Nanobody design against hydrogenase 3 maturation protease

Target, the protease from Pseudomonadota: MTGVIFTVGNSLMGDDGAGPLLAELLEANPAAGWSVIDGGATPENVMHCVRAENPDRVLLIDAADMQLPPGTVCRIEEADVAKQFLITTHAIPLDILIASLRETVPLVTFVGIQPAVVTFYGEMTPSVKAGVEGLHRSLIQETNPDDLPTVAERHEEKSVTEV

Starting nanobody: QVQLQESGGGLVQAGGSLRLSCAASGTSDYILRMGWYRQAPGKEREFVATIALFGFTNYADSVKGRFTISRDNAKNTVYLQMNSLKPEDTAVYYCAVRVKKAGWGSPPEDYWGQGTQVTVSS

This is the structural model for those sequences.
């Protein structure tokens, strides 16, 4: 199984740099079976690079407001969007990007990293940085991305612990 | 409802060229993929060429180097430039598109044209 980790975000915009930071960490310390392509703020411009690798799987990594504690890393599913847990700020609809990837990639997984504040910010917050570093460690340790909790599962866990 | 209007078919001598066009109307959604398929008499429909929203193309081996697919996203139109035509290229050519509404819960849908005849005489 070969995979591509495809990151999205702007490294100059605080927590929106979560994806690019992951790409930087993977360039320095790669995860076995994964290559990394940093899509930056315009991932559509590098789609050809992803397709040229002909991967079995793509992990699309982006900062996403999932209404969860900062730094939380989740797998994002259609059900999570239907419950309006997800608010995105990117110009291109990520669902269109994902649908385009799925034309040739058998398995495309969207992974979100919760920013601390859904505002413009100059430096990445420590909680988001810790979340990115945790995701990087799990990928190096060959943890199955399907074991990441979904957004809905995290919200159910949050409700239980608040009682 | 998505409507597909094919044009450009006809009769041509071997070695000649034709340009097929297919315009998609009735949607403001994204067209993820546009393509051409063909069916000769007595044969199953076969893939010819596709072009994706972001420009990635794919061709059947039998047409590589002779056919060129392109799209105009502003007009929602796909073109197939067919050069060096051979009698075995004779078929009905069908336009097909895959359309996606923006929104995570909206699956892509496929639509097909009615076909245009291409006949290559020897």
């Amino acid at each position: 199984m070969t995979g591509v980790i495809f990151t999205v975000g702007n490294s100059l915009m605080g927590d929106d740099g979560a994806g690019p930071l992951l790409a930087e960490l993977l360039e320095a310390n790669p995860a076995a079976g994964w290559s990394v392509i940093d899509g930056g703020a315009t991932p559509e411009n590098v789609m050809h690079c992803v397709r040229a690798e002909n991967p079995d799987r793509v992990l699309l990594i982006d900062a996403a407001d999932m209404q969860l504690p900062p730094g939380t890393v989740c797998r994002i599913e259609e059900a999570d969007v239907a419950k309006q847990f997800l608010i995105t700020t990117h110009a291109i609809p990520l669902d269109i990007l994902i649908a385009s990837l799925r034309e040739t990639v058998p398995l495309v997984t969207f992974v979100g990293i919760q920013p601390a504040v859904v505002t413009f910010y100059g430096e990445m917050t420590p909680s988001v940085k810790a979340g990115v570093e945790g995701l990087h460690r799990s990928l190096i340790q060959e943890t199955n991305p399907d074991d990441l909790p979904t957004v809905a599962e995290r919200h159910e866990e949050k409700s239980v612990t608040e009682v | 409802q998505v409507q597909l209007q094919e044009s450009g078919g006809g009769l041509v001598q071997a070695g000649g060229s034709l340009r097929l066009s297919c315009a998609a109307s009735g949607t403001s959604d994204y067209i993820l993929r546009m393509g051409w398929y063909r069916q000769a008499p007595g044969k199953e429909r076969e893939f010819v060429a596709t072009i994706a929203l972001f420009g990635f193309t794919n061709y059947a081996d039998s047409v590589k180097g002779r056919f060129t697919i392109s799209r105009d996203n502003a007009k929602n139109t796909v073109y197939l430039q067919m050069n060096s035509l051979k009698p075995e290229d004779t078929a009905v050519y069908y336009c097909a598109v895959r359309v996606k509404k923006a929104g995570w819960g909206s699956p892509p849908e496929d639509y097909w044209g009615q076909g245009t005849q291409v006949t290559v005489s020897s």

The site was a mostly helical patch, comprising target E44, M47 and R51, the stretch from I92 to T104, and nearby E78, V81 and F110. Numbering is sequential along each chain, not by an antibody scheme. Every structure and effect on binding here was computed, not measured. Each step modified the reference, meaning the best design so far, and was compared with it.

Step 1 made F54I and F56Y in the binder's CDR2. F54 had nestled among target E44, M47, I92, L97 and S100, and F56 had rested against target R51. The variant was predicted to stick far less well than the reference. It had no reliable pose. Isoleucine may have been too small for the space the ring filled, though the new hydroxyl at 56 could also have contributed.

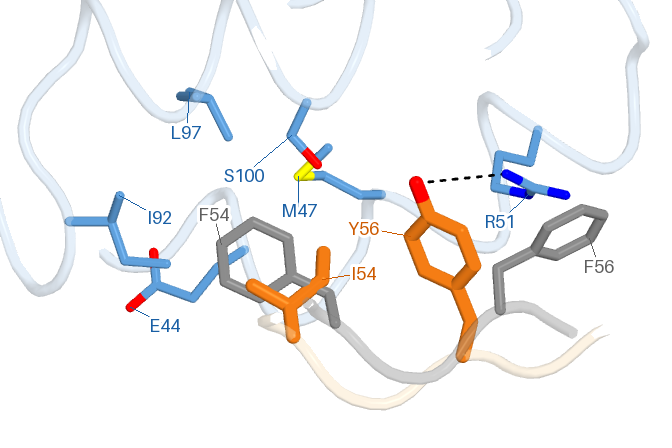
F54I and F56Y near target E44, M47, R51, I92 and L97, with old side chains gray, new ones orange and target residues blue. These views use one predicted model apiece and draw its polar contacts as dashes; only those that persist from model to model count as bonds in the text.

Step 2 combined Y30D in CDR1 with W104N in CDR3. Y30 had lain against target P93 and I96, and W104 against target V81, L94, D95, I98 and F110. Predicted affinity turned out far lower, with no dependable placement on the target. Both substitutions put small polar groups on largely hydrophobic surfaces, so either could have been responsible.

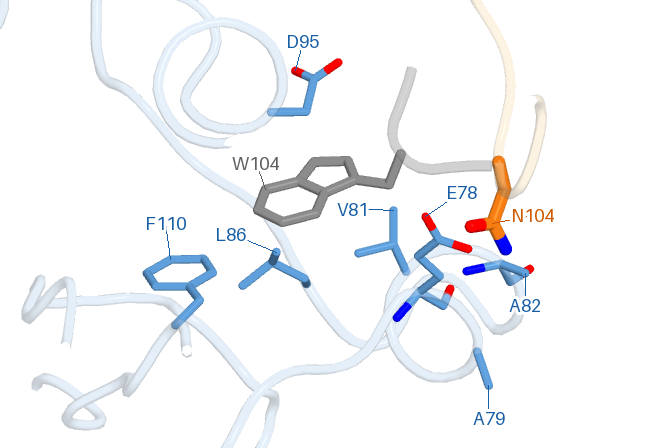
W104N overlaid on the reference pose, near target V81, D95 and F110.

Step 3 paired Y30M, at the contact with target P93 and I96, with A102D in CDR3, where alanine had grazed target D95 and I96. The binder likely ranked far below the reference. Its position was uncertain. Methionine lacks a flat ring to lay against proline, and the added aspartate may have been repelled by target D95.

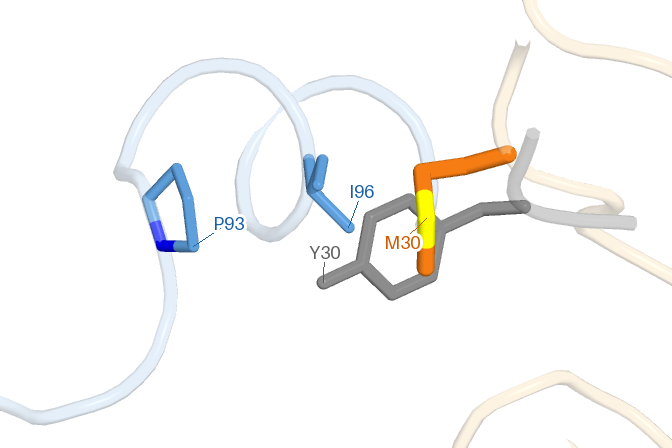
Y30M beside target P93 and I96.

Step 4 made L32A and R33L in CDR1 and L53R in CDR2. L32 had touched target A99, R33 had formed a salt bridge with target E103, and L53 had brushed target I96. Modelled binding was far worse, and no clear pose emerged. Shrinking a hydrophobic contact, removing an ion pair and putting charge beside isoleucine were all plausible costs.

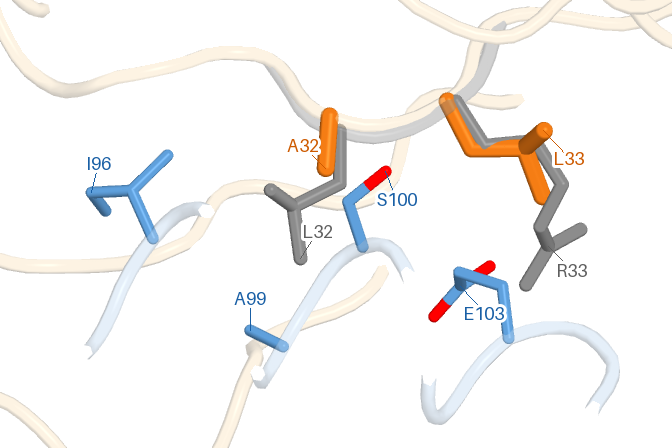
L32A and R33L overlaid on the reference pose, near target A99 and E103.

Step 5 introduced Y30L, F56M and, in CDR3, G105E. Y30 had covered target P93 and I96, F56 had met target R51, and G105 had lightly touched target E78. This binder was expected to hold the target far more weakly than the reference. It could not be placed reliably. Losing the ring at 30 was again a suspect, as was bringing glutamate near target E78.

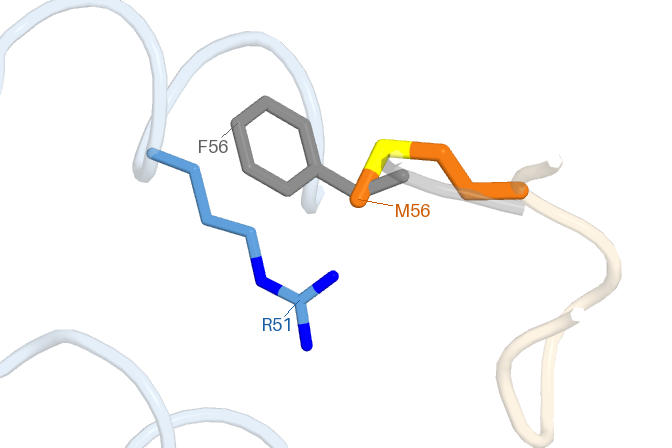
F56M beside target R51.

Step 6 made F54N and, in CDR3, R98N. F54 had occupied the patch around target M47, I92 and L97, while R98 had been a second salt-bridge partner for target E103. Computed affinity came out far lower, without a trustworthy pose. Asparagine probably replaced neither the ring's hydrophobic surface nor the arginine's reach and charge.

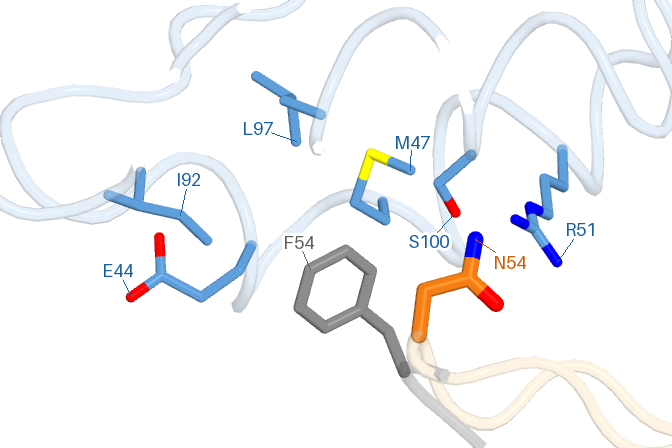
F54N overlaid on the reference pose, near target M47, I92 and L97.

Step 7 made K100R and A102I in CDR3. K100 had formed a salt bridge with target D95 and leaned on target I96 and A99, while A102 had skimmed D95 and I96. The variant likely ranked far beneath the reference as a binder. No settled pose was found. The charge was preserved, so shape may have mattered, whether arginine's broader tip or isoleucine's branching near the backbone.

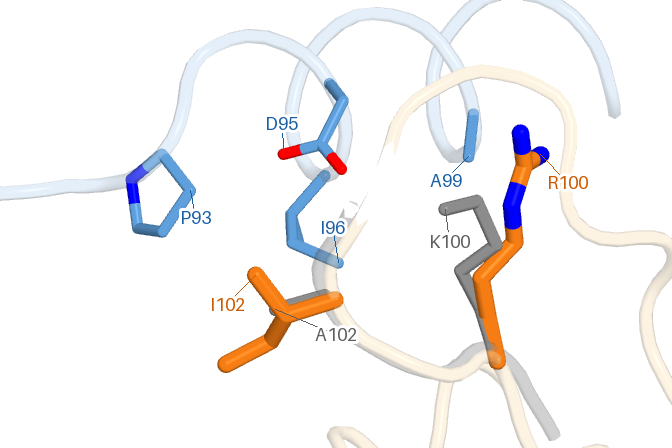
K100R and A102I near target P93, D95, I96 and A99.

Step 8 combined R33K with F56G. R33 had paired with target E103, and F56 had rested on target R51. Predicted binding was better, and this design became the reference. K33 kept the salt bridge and also lay against E103, while G56 hardly reached R51. The ring at 56 thus appeared dispensable. Lysine may have fitted more snugly, or glycine may have relaxed CDR2, but the two effects were not separated.

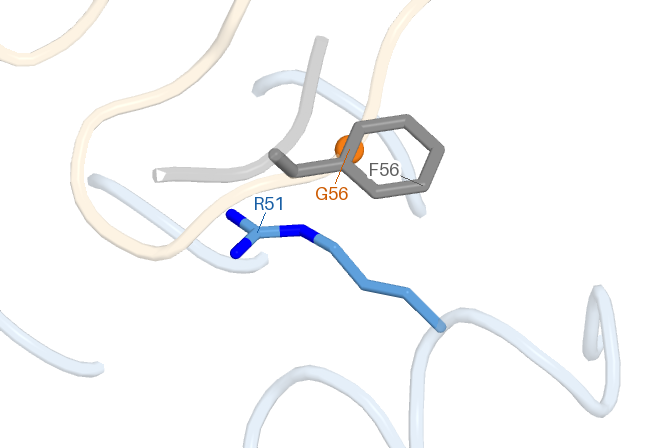
F56G beside target R51.

Step 9 made L32I along with G103R and G105E in CDR3. L32 had touched target A99, binder G103 had hydrogen-bonded through its backbone to target D95, and G105 had grazed target E78. The variant was predicted to stick less well than the reference. I32 reached both A99 and E103 on the target, binder R103 kept the backbone bond, and E105 brushed target A82. These contacts did not explain the decline, though replacing the glycines flanking W104 may have strained the loop.

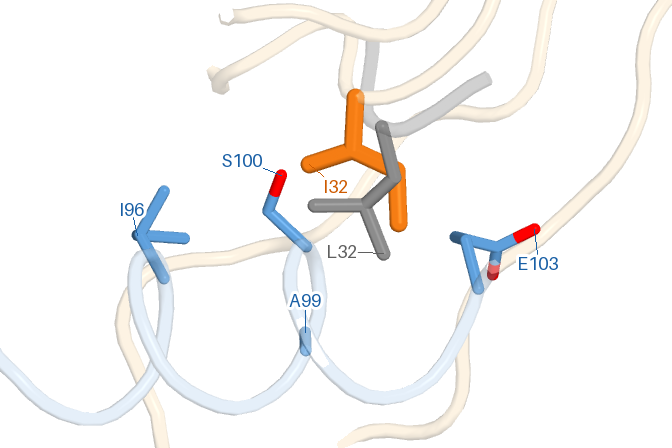
L32I near target I96, A99, S100 and E103.

Step 10 made S28T in CDR1, A52L in CDR2 and E109Y in CDR3. A52 had only skimmed target R51, S100 and T104, and the other two had no persistent target contact. Predicted affinity turned out higher, and all three substitutions passed into the new reference. L52 settled against target R51 and E103, while T28 and Y109 still made no lasting contact. Leucine probably filled spare room along those long side chains, although indirect help from the other substitutions could not be excluded.

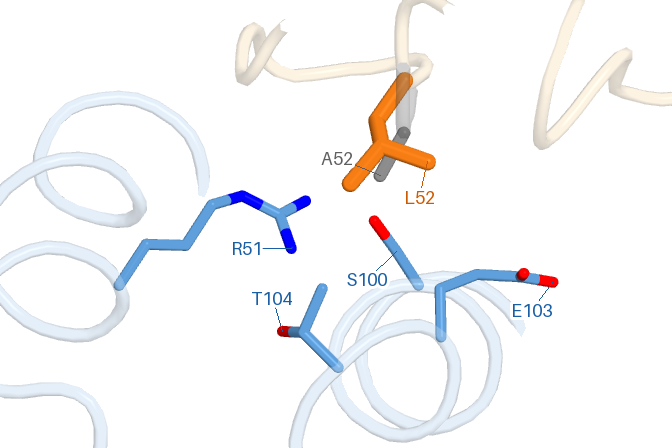
A52L near target R51, S100, E103 and T104.

Step 11 combined the reversion K33R with N58K in CDR2. K33 had lain against target E103 and formed a salt bridge with it, whereas N58 had no steady partner. The binder likely ranked alongside the reference, which was retained. R33 kept the salt bridge without the extra packing, and K58 found no partner either. Either positive residue seemed to serve at 33, hinting that F56G had mattered more in step 8.

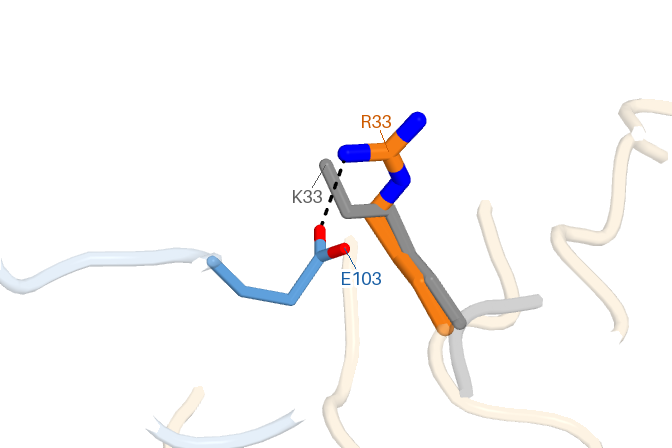
K33R beside target E103.

Step 12 made Y30D, F54R and, in CDR2, G55L. Y30 had covered target P93 and I96, F54 had sat in the patch around target M47 and L97, and the reference's G55 had made a backbone hydrogen bond to target R51. Modelled binding was far worse, with no convincing pose. Charges replaced two rings on hydrophobic surfaces, and leucine may have distorted the turn at 55.

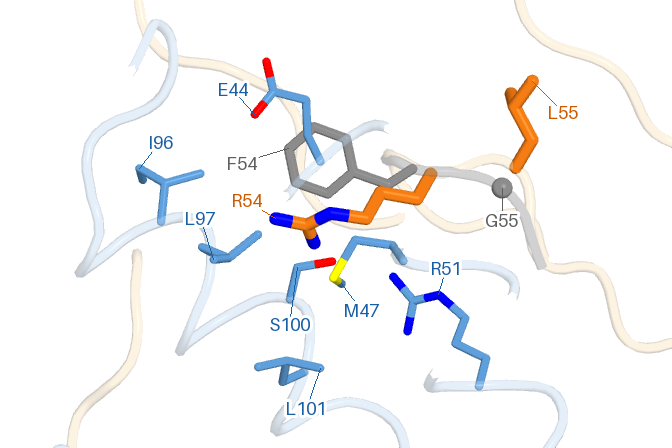
F54R and G55L overlaid on the reference pose, near target E44, M47, R51 and L97.

Step 13 made A102L and W104Y. In the reference, A102 had rested on target I96, and W104 on target V81, L94, D95, I98 and F110. The variant was expected to hold the target less well than the reference. L102 touched target P93 and I96. Y104 kept D95, I98 and F110 but traded V81 and L94 for target I76, E77 and E78, hydrogen-bonding to the I76 backbone and to target R102. Binder K100 also lost its salt bridge with target D95. The new hydrogen bonds apparently did not repay these losses, which either substitution might have driven.

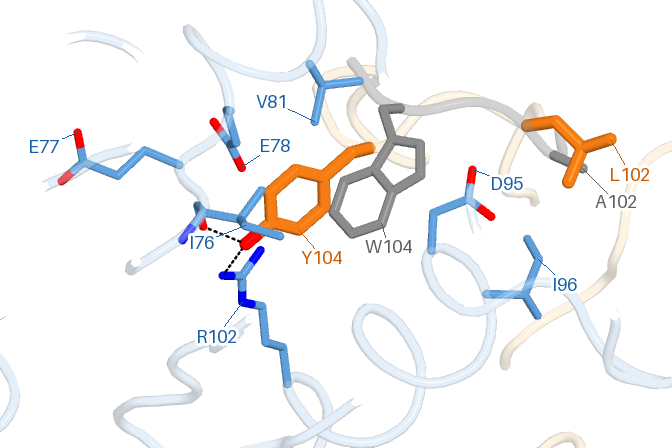
W104Y and A102L near target I76, E78, V81, D95, I96 and R102.

Step 14 made L32M, L53T and A102S. L32 had touched target A99, while L53 had brushed target I96 and A102 had rested on it. Computed affinity came out far lower, and the pose was unresolved. Two new hydroxyls near I96 may have suited that hydrophobic side chain poorly, though methionine at 32 could have shared the blame.

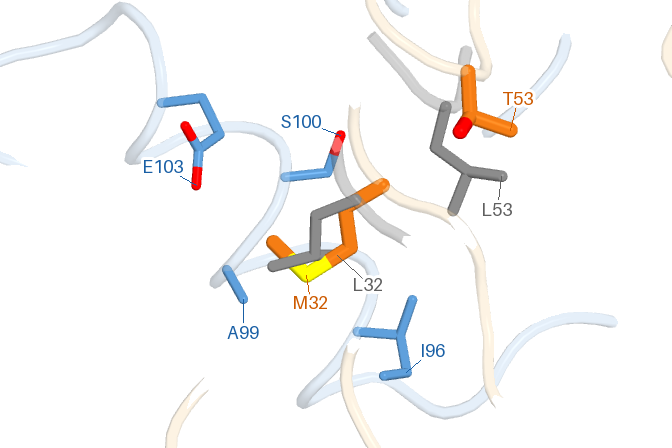
L32M and L53T near target I96, A99, S100 and E103.

Step 15 paired G55F with K101Y in CDR3. The G55 backbone had bonded to target R51, and K101 had only just reached target D95 and I96. The binder likely ranked far below the reference. It had no credible pose. A bulky residue at 55 may again have disturbed a turn suited to glycine, and removing positive charge near D95 may have added to the cost.

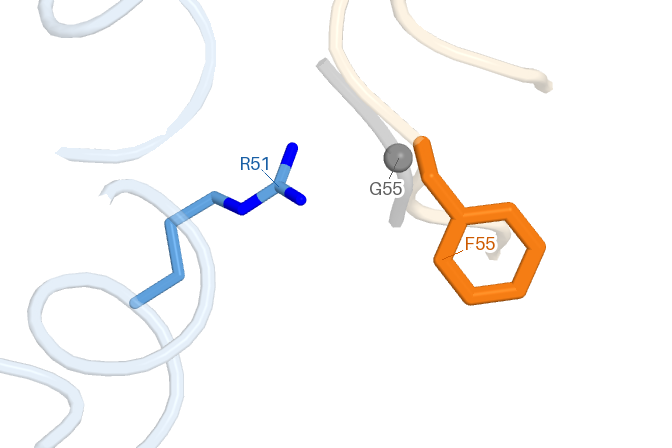
G55F beside target R51.

The best design overall came from step 10 and carried S28T, R33K, A52L, F56G and E109Y. It was predicted to bind far better than the starting nanobody, with moderate confidence in the modelled interface.

Final nanobody: QVQLQESGGGLVQAGGSLRLSCAASGTTDYILKMGWYRQAPGKEREFVATILLFGGTNYADSVKGRFTISRDNAKNTVYLQMNSLKPEDTAVYYCAVRVKKAGWGSPPYDYWGQGTQVTVSS

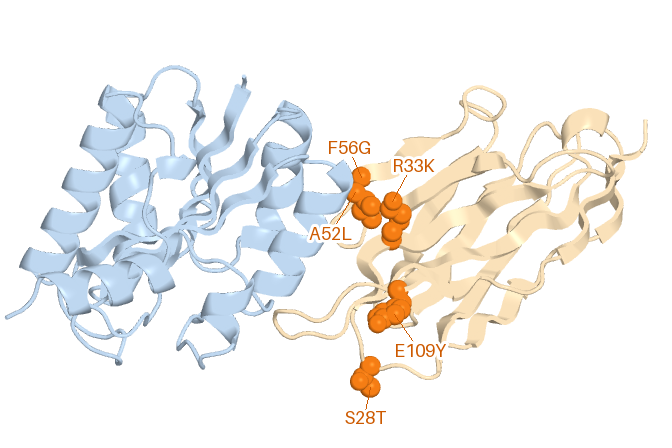
The final complex, with the target pale blue, the binder pale orange and side chains that differ from the start as orange spheres.

The predictions favored a binder that covered the target's hydrophobic patches with rings: Y30 on P93 and I96, F54 among M47, I92 and L97, and W104 against V81, L94, I98 and F110. They also favored positive side chains facing the target's acids, with lysine or arginine at 33 and R98 for E103, and K100 for D95. Around these, the preferred binder had leucine at 32 and 52, alanine at 102, and glycine at 55 and 103, whose backbones bonded to target R51 and D95. Glycine also suited position 56.

The predictions argued against replacing those three rings, removing the salt bridges, placing polar or charged groups beside target I96, adding acids near target D95 or E78, and putting bulk at binder position 55. Because every step changed several residues, these preferences were inferences from combinations rather than tests of single positions.